Designing a minibinder against a Parapedobacter DUF4286 protein

The surface this binder covers is an edge strand of the target's beta sheet, together with the adjoining sheet face and nearby loops. The target is a DUF4286 domain-containing protein from Parapedobacter, and the binder has 92 residues. All structures and binding outcomes here are computed, not measured.

Target sequence: MYLYNVTIITEDDIREIVRQHIEEHLKHYREATASVALLELLDSPHEGTTYCLQLRAAHNEEIALFQQQYLAPIQAFANQQHTGKVLFFDSVMKYLSSY

Starting binder: MTFEEVLDIMQRLYDAGGNVEETRPLPGGFSAVFSVEYAFEDGELYVYLYLRFFQRDGEVLKHRLKEPAERDLHKYIPIFVEFFLRYVRRLQ

Co-folded model of the target and the binder:
Amino acid sequence: MYLYNVTIITEDDIREIVRQHIEEHLKHYREATASVALLELLDSPHEGTTYCLQLRAAHNEEIALFQQQYLAPIQAFANQQHTGKVLFFDSVMKYLSSY
Amino acid sequence: MTFEEVLDIMQRLYDAGGNVEETRPLPGGFSAVFSVEYAFEDGELYVYLYLRFFQRDGEVLKHRLKEPAERDLHKYIPIFVEFFLRYVRRLQ
């Protein structure tokens, strides 16, 4: 089982536009063996607004599908419309234990 | 590893301007792998920055920054490193 986390850091003046765009791309997300949540990080160590997309997935195939069908369009829009104001990075983590 | 140590490695590899990789063994059987890679996608050149964390039985964190190669990433690297270390601290 995997956690795929996408960190999205945006300048504060466009935070609502970026959030609305993310939500629009994700509103029809449906997979049997995966789930996605949109979160805001409240204790950020840097300026700007930090959102997280957290995908819990049973297999790497759901991560690849999410990257191709959902993340790539979101990132392309942000880069095209808000050049230099939105930063994306992602992390794949493997579940070792849960308590 | 300290923030300054990880930042210095990542910046040096990025400044090298090509495909590079460096591994740092860590106490307790852990290790970190730093890399910069360049690849074409749909006719555009991208740069990939990786920070990967390994525990005895394999990779447990793969942390990635992907941007068009023409974009200057120097101001982003400190943020990228800080989030990596935040995750690593939770895994140790």

The binder's fourth strand pairs with the target's edge, with Val60, Lys62 and Arg64 making backbone hydrogen bonds to target Lys94, Val92 and Asp90. Its second helix lies across the sheet, gathering Ile79, Phe80 and Phe83 around target Phe89. Each trial mutates the best binder so far, called the parent, and is judged against it.

Trial 1. In this model, Gln55 to Asn with Lys62 to Val appears to leave the binder better at binding the target. Position 55 still only grazes target Leu96, and position 62 keeps its backbone bond to target Val92, while binder Tyr87 gains contact with target Ser91. Valine favors strands and may steady the pairing, though neither mutation is tested alone. Both carry forward.

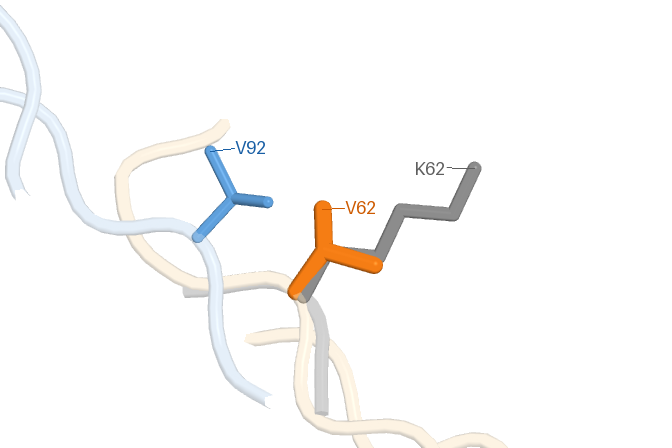
Lys62 to Val beside target Val92, with the old side chain gray, the new one orange and the target residue blue. Dashes in these pictures mark polar contacts in a single prediction; some don't hold up in repeat predictions, and the text doesn't count them.

Trial 2. The predicted effect of Phe30 to Arg with Val62 to Thr is a reduction in binding. Position 30 has no lasting target contact in either form, and threonine preserves the backbone bond to target Val92. The contacts do not explain the loss, which might arise within the binder's own fold. The parent stays.

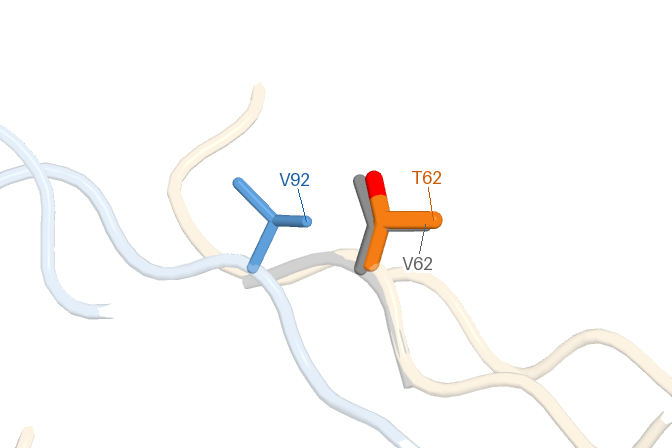
Val62 to Thr, shown with target Val92.

Trial 3 evaluates Leu61 to Phe with His63 to Asn. This binder is predicted to bind far more weakly than the parent. Phe61 reaches target Ser91 as well as Met93. Asn63 keeps the hydrogen bond to target Ser91 but lacks histidine's contact with target Phe89. Binder Tyr87 also loses its hold on target Asn5 and Ser91, perhaps crowded by the new ring. Neither mutation is kept.

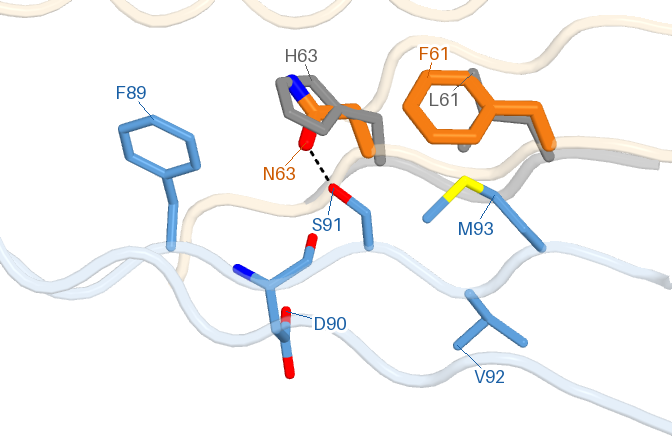
Leu61 to Phe and His63 to Asn along the target strand from Phe89 to Met93.

Trial 4. In the model, Val60 to Leu, His63 to Met and Tyr87 to Phe appear to make binding far worse. Leu60 loses the backbone bond to target Lys94. Met63 and Phe87 still touch the target but give up hydrogen bonds to its Ser91 and Asn5, respectively. Fraying of the paired strand is plausible, but the three effects cannot be separated. The parent stands.

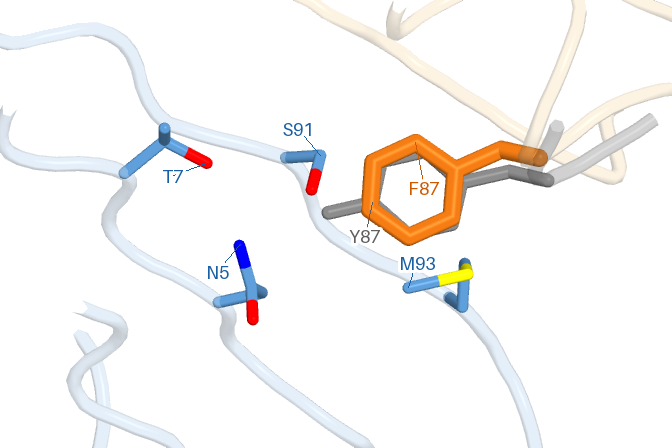
Tyr87 to Phe among target Asn5, Thr7, Ser91 and Met93.

Trial 5. The computed effect of Leu65 to Ser with Lys66 to Arg is reduced binding. Leucine rests against target Phe89, whereas the small, polar serine hardly reaches it. Position 66 remains marginal, and binder Arg86 slips off target Pro45. Lost nonpolar cover over the target's ring is a likely cause, and the pair is dropped.

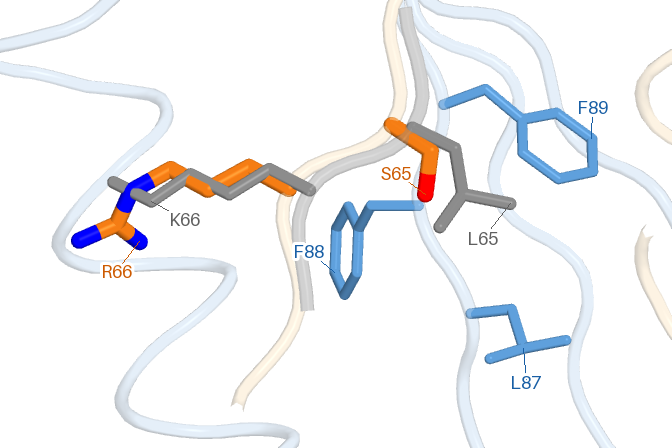
Leu65 to Ser and Lys66 to Arg near target Leu87, Phe88 and Phe89.

Trial 6 evaluates Glu67 to Asp with Arg71 to Asn. Binding is predicted to be weaker than the parent's. Glu67 brushes target Leu87 and Phe88, and Arg71 brushes target Gly84, Val86 and Leu87. Neither shorter replacement maintains contact, so reach may matter at this rim, although such faint contacts are thin evidence. The parent is retained.

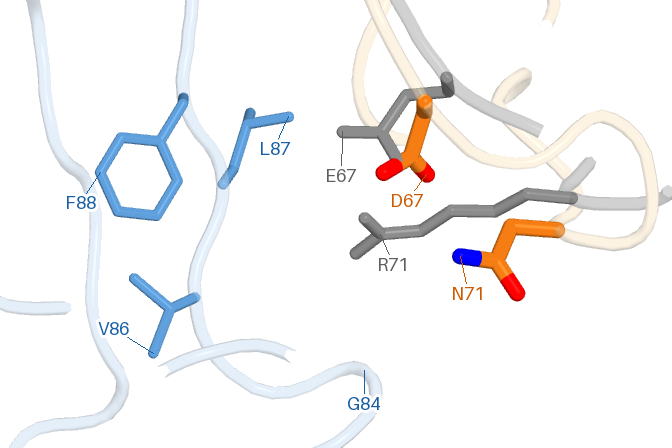
Arg71 to Asn and Glu67 to Asp with target Gly84, Val86, Leu87 and Phe88.

Trial 7. As modelled, Glu82 to His with Tyr87 to Phe appears to improve binding. His82 lies against target Pro45 as glutamate did, though binder Arg86 loses its contact there. Phe87 trades the hydrogen bond to target Asn5 for packing and stays on target Ser91 and Met93. The hydroxyl thus seems dispensable, which points toward the other mutations as the trouble in trial 4. This design becomes the parent.

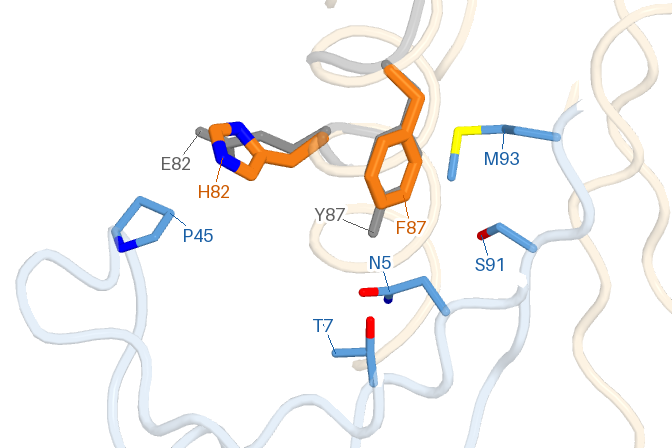
Tyr87 to Phe and Glu82 to His with target Asn5, Thr7, Pro45, Ser91 and Met93.

Trial 8. The predicted effect of Arg64 to Tyr with Phe80 to Ile is a large reduction in binding. Tyr64 keeps the backbone bond to target Asp90 but, being uncharged, cannot replace the salt bridge. Ile80 falls away from target Phe89. New contacts from binder Arg86 to target Leu41 and binder Leu91 to target Met93 apparently do not compensate. Both mutations are discarded.

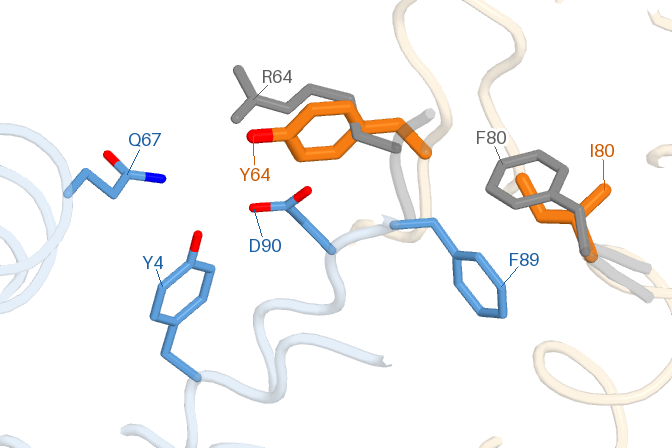
Arg64 to Tyr and Phe80 to Ile with target Tyr4, Gln67, Phe89 and Asp90.

Trial 9 evaluates Arg71 to Ile with Phe87 to Met. This binder is expected to bind far more weakly. In the current parent, Arg71 hydrogen bonds to the backbone of target Gly84 and Val86, which an isoleucine side chain cannot do. Met87 holds target Ser91 and Met93 but leaves Asn5. Either loss could outweigh the contact binder Arg86 gains with target Leu41. The parent stays.

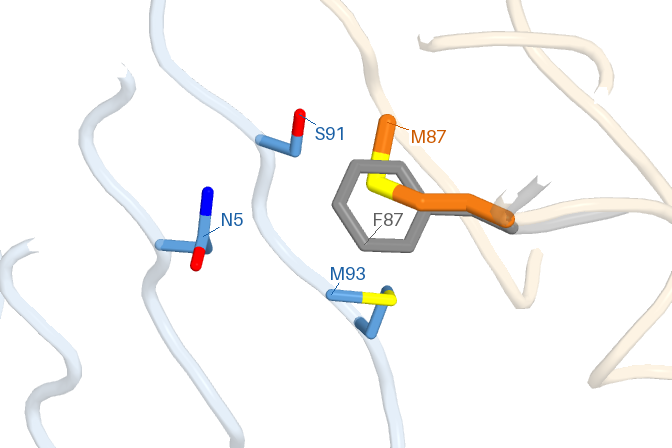
Phe87 to Met beside target Asn5, Ser91 and Met93.

Trial 10. In this model, Glu59 to Arg with Leu61 to Glu appears to leave the binder much worse at binding. Position 59 only skims target Lys94 either way. Glu61 still meets target Met93, but binder Phe87 loses its packing on target Asn5, Ser91 and Met93. A charge in this largely nonpolar cluster probably unsettles the neighboring helix. Neither mutation carries forward.

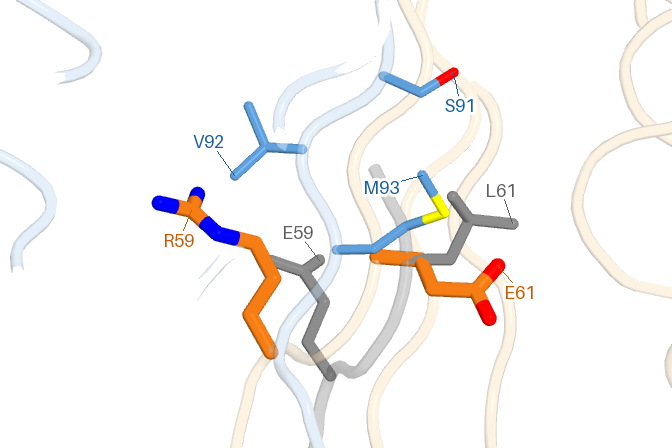
Leu61 to Glu and Glu59 to Arg with target Ser91, Val92 and Met93.

Trial 11. The computed effect of Leu45 to Glu, Lys75 to Pro and Arg86 to Ser is an improvement in binding. Position 45 stays off the target, and Ser86 gives up only a glancing contact with target Leu41. Unlike the lysine, Pro75 accepts a hydrogen bond from target His46 through its backbone. Binder Tyr76 and Ile79 also gain contact with target His46 and Pro45, respectively. Proline may shape the helix to fit this loop, though its share is not isolated. All three mutations enter the parent.

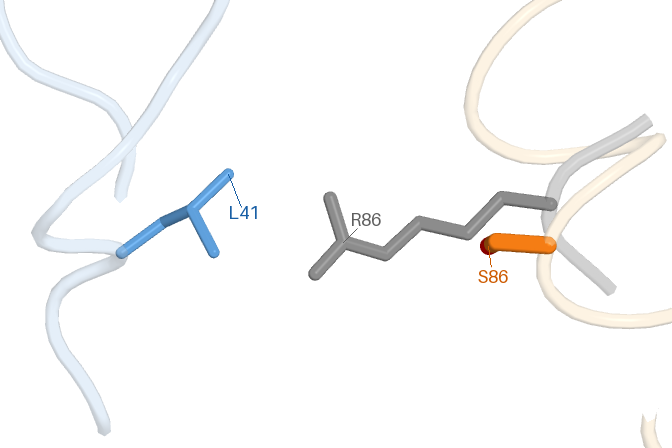
Arg86 to Ser, shown with target Leu41.

Trial 12 evaluates Val60 to Asp, Leu61 to Val and Pro75 to Leu. Predicted binding is far weaker than the parent's. Asp60, a poor strand former, loses the backbone bond to target Lys94, while Val61 still touches target Met93. Leu75 loses the bond to target His46, and other packing on target Ile9, His46 and Phe89 lapses. Strand and helix both seem to loosen, and the set is dropped.

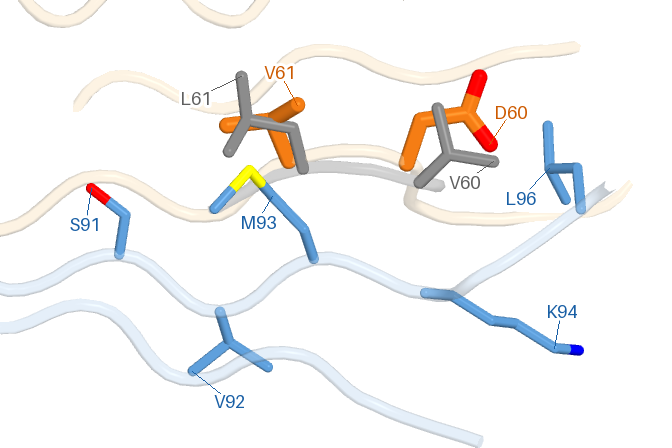
Val60 to Asp and Leu61 to Val alongside target Ser91 to Lys94 and Leu96.

Trial 13. In the model, Glu67 to Trp, Ile79 to Tyr and Phe87 to Leu appear to weaken binding greatly. Trp67 touches target Leu87 as glutamate did. Tyr79 loses target Pro45, and the binder's new Leu87 retains only target Met93. Binder Arg71 also loses its bond to target Gly84, and binder Tyr76 leaves target His46. Added bulk at 79 and less coverage at 87 may both contribute. The parent stands.

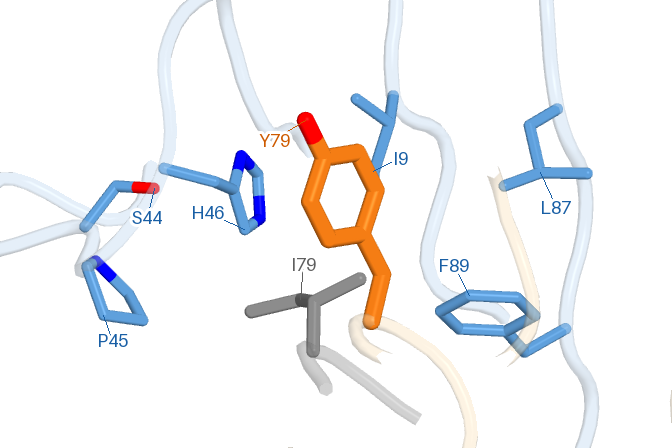
Ile79 to Tyr among target Ile9, Ser44, Pro45, His46, Leu87 and Phe89.

Trial 14. The predicted effect of Leu61 to Ala, His63 to Gln and Arg71 to Ile is a large drop in binding. Gln63 preserves the contact with target Phe89 and the bond to target Ser91. Ala61, however, scarcely reaches target Met93, and Ile71 forfeits the bonds to target Gly84 and Val86, making these the likelier causes. Helix packing on target Pro45 and His46 also thins. None is kept.

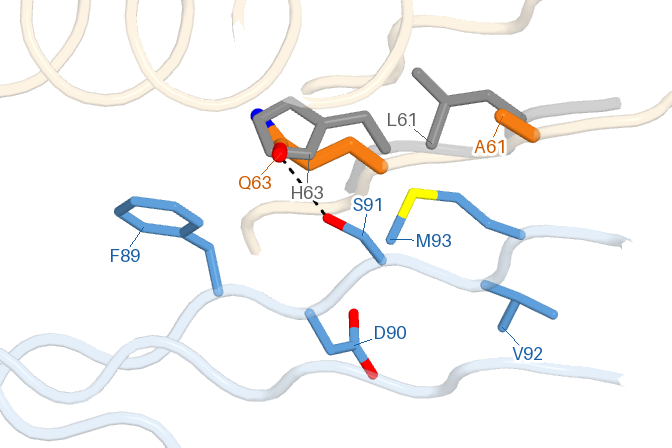
His63 to Gln and Leu61 to Ala against the target strand from Phe89 to Met93.

Trial 15 evaluates Phe53 to Tyr, Pro75 to Lys and His82 to Gln. This binder is predicted to bind more weakly. Position 53 remains off the interface, and Gln82 only grazes target Pro45, where histidine packed. With lysine back at 75, the bond to target His46 disappears, as do the contacts binder Tyr76 and Ile79 gained in trial 11. That supports a role for proline without proving it. The parent is unchanged.

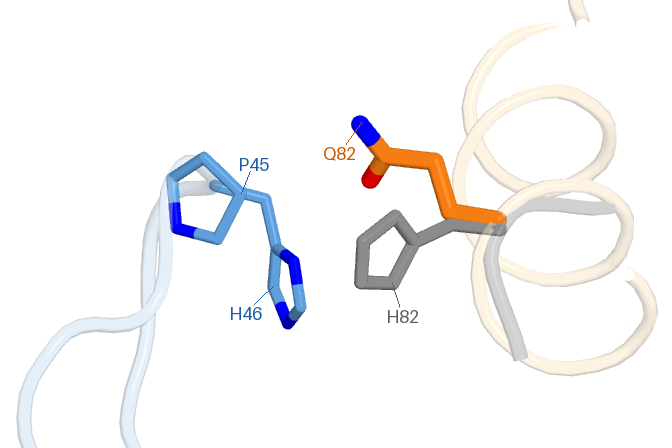
His82 to Gln next to target Pro45 and His46.

Trial 16. As modelled, Arg71 to Leu, Ile79 to Arg and Phe83 to Tyr appear to make binding far worse. Leu71 loses the bonds to target Gly84 and Val86. Arg79 leaves target Pro45 and brings a charge beside target Ile9 and Phe89. Tyr83 gains a hydrogen bond to target His46 but loses target Cys52. Polar groups may be costly in this nonpolar patch, though the change at 71 confounds that reading. The parent stays.

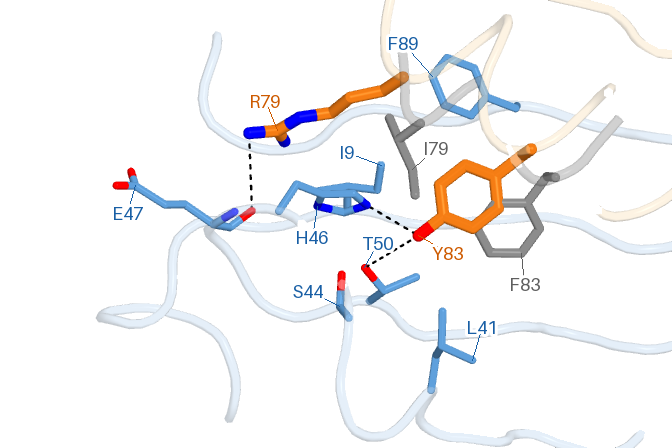
Phe83 to Tyr and Ile79 to Arg with target residues including Ile9, Leu41, His46 and Phe89.

Trial 17. The computed effect of Arg64 to Phe, Arg71 to Ile and Phe83 to Asn is a large reduction in binding. Phe64 keeps its backbone pairing but loses the salt bridge to target Asp90, and Ile71 releases target Gly84 and Val86. Asn83 bonds to target Thr7 and still touches target Phe89, but no longer covers target Leu41 or Cys52. The new bond seems a poor exchange for these losses, and the mutations are dropped.

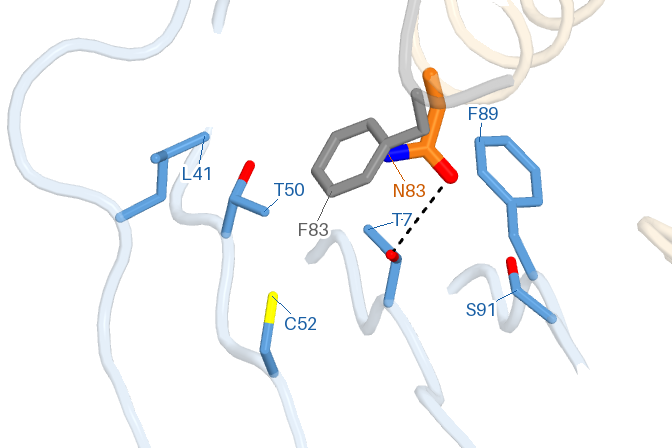
Phe83 to Asn among target Thr7, Leu41, Thr50, Cys52, Phe89 and Ser91.

The best design is the one from trial 11, carrying Leu45 to Glu, Gln55 to Asn, Lys62 to Val, Lys75 to Pro, Glu82 to His, Arg86 to Ser and Tyr87 to Phe. It is predicted to bind far better than the start, and its interface is modelled with confidence.

Final binder: MTFEEVLDIMQRLYDAGGNVEETRPLPGGFSAVFSVEYAFEDGEEYVYLYLRFFNRDGEVLVHRLKEPAERDLHPYIPIFVHFFLSFVRRLQ

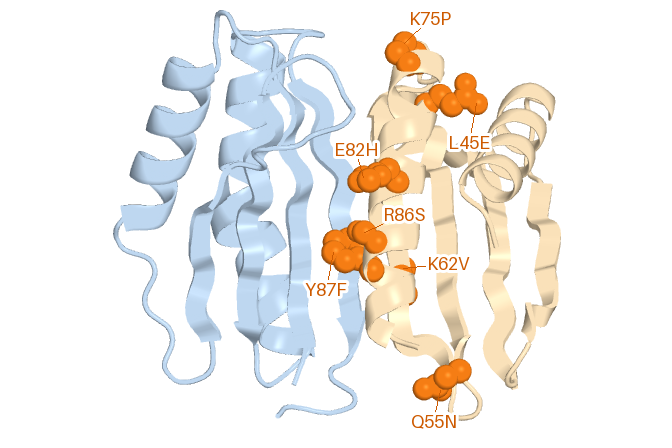
The whole final complex, with the target pale blue, the binder pale orange and side chains that differ from the start as orange spheres.

The predictions favor a binder strand paired with the target's edge through positions 60, 62 and 64, with valine at the first two and arginine at the third to meet target Asp90. They favor leucines at 61 and 65 over target Met93 and Phe89, and a residue such as His63 that both packs and hydrogen bonds. In the following loop, long, hydrogen-donating Arg71 suits the backbone of target Gly84 and Val86.

On the binder's helix, they favor nonpolar Ile79, Phe80 and Phe83 around target Phe89, and Phe87 spanning target Asn5, Ser91 and Met93. Binder Pro75 and His82 suit the target loop at His46 and Pro45. Because every trial combines mutations, these individual preferences remain inferences. The changes to avoid, by these predictions, are charges at 60, 61 or 79, small or polar replacements for the packing leucines and phenylalanines, and removal of the arginine at 64 or 71.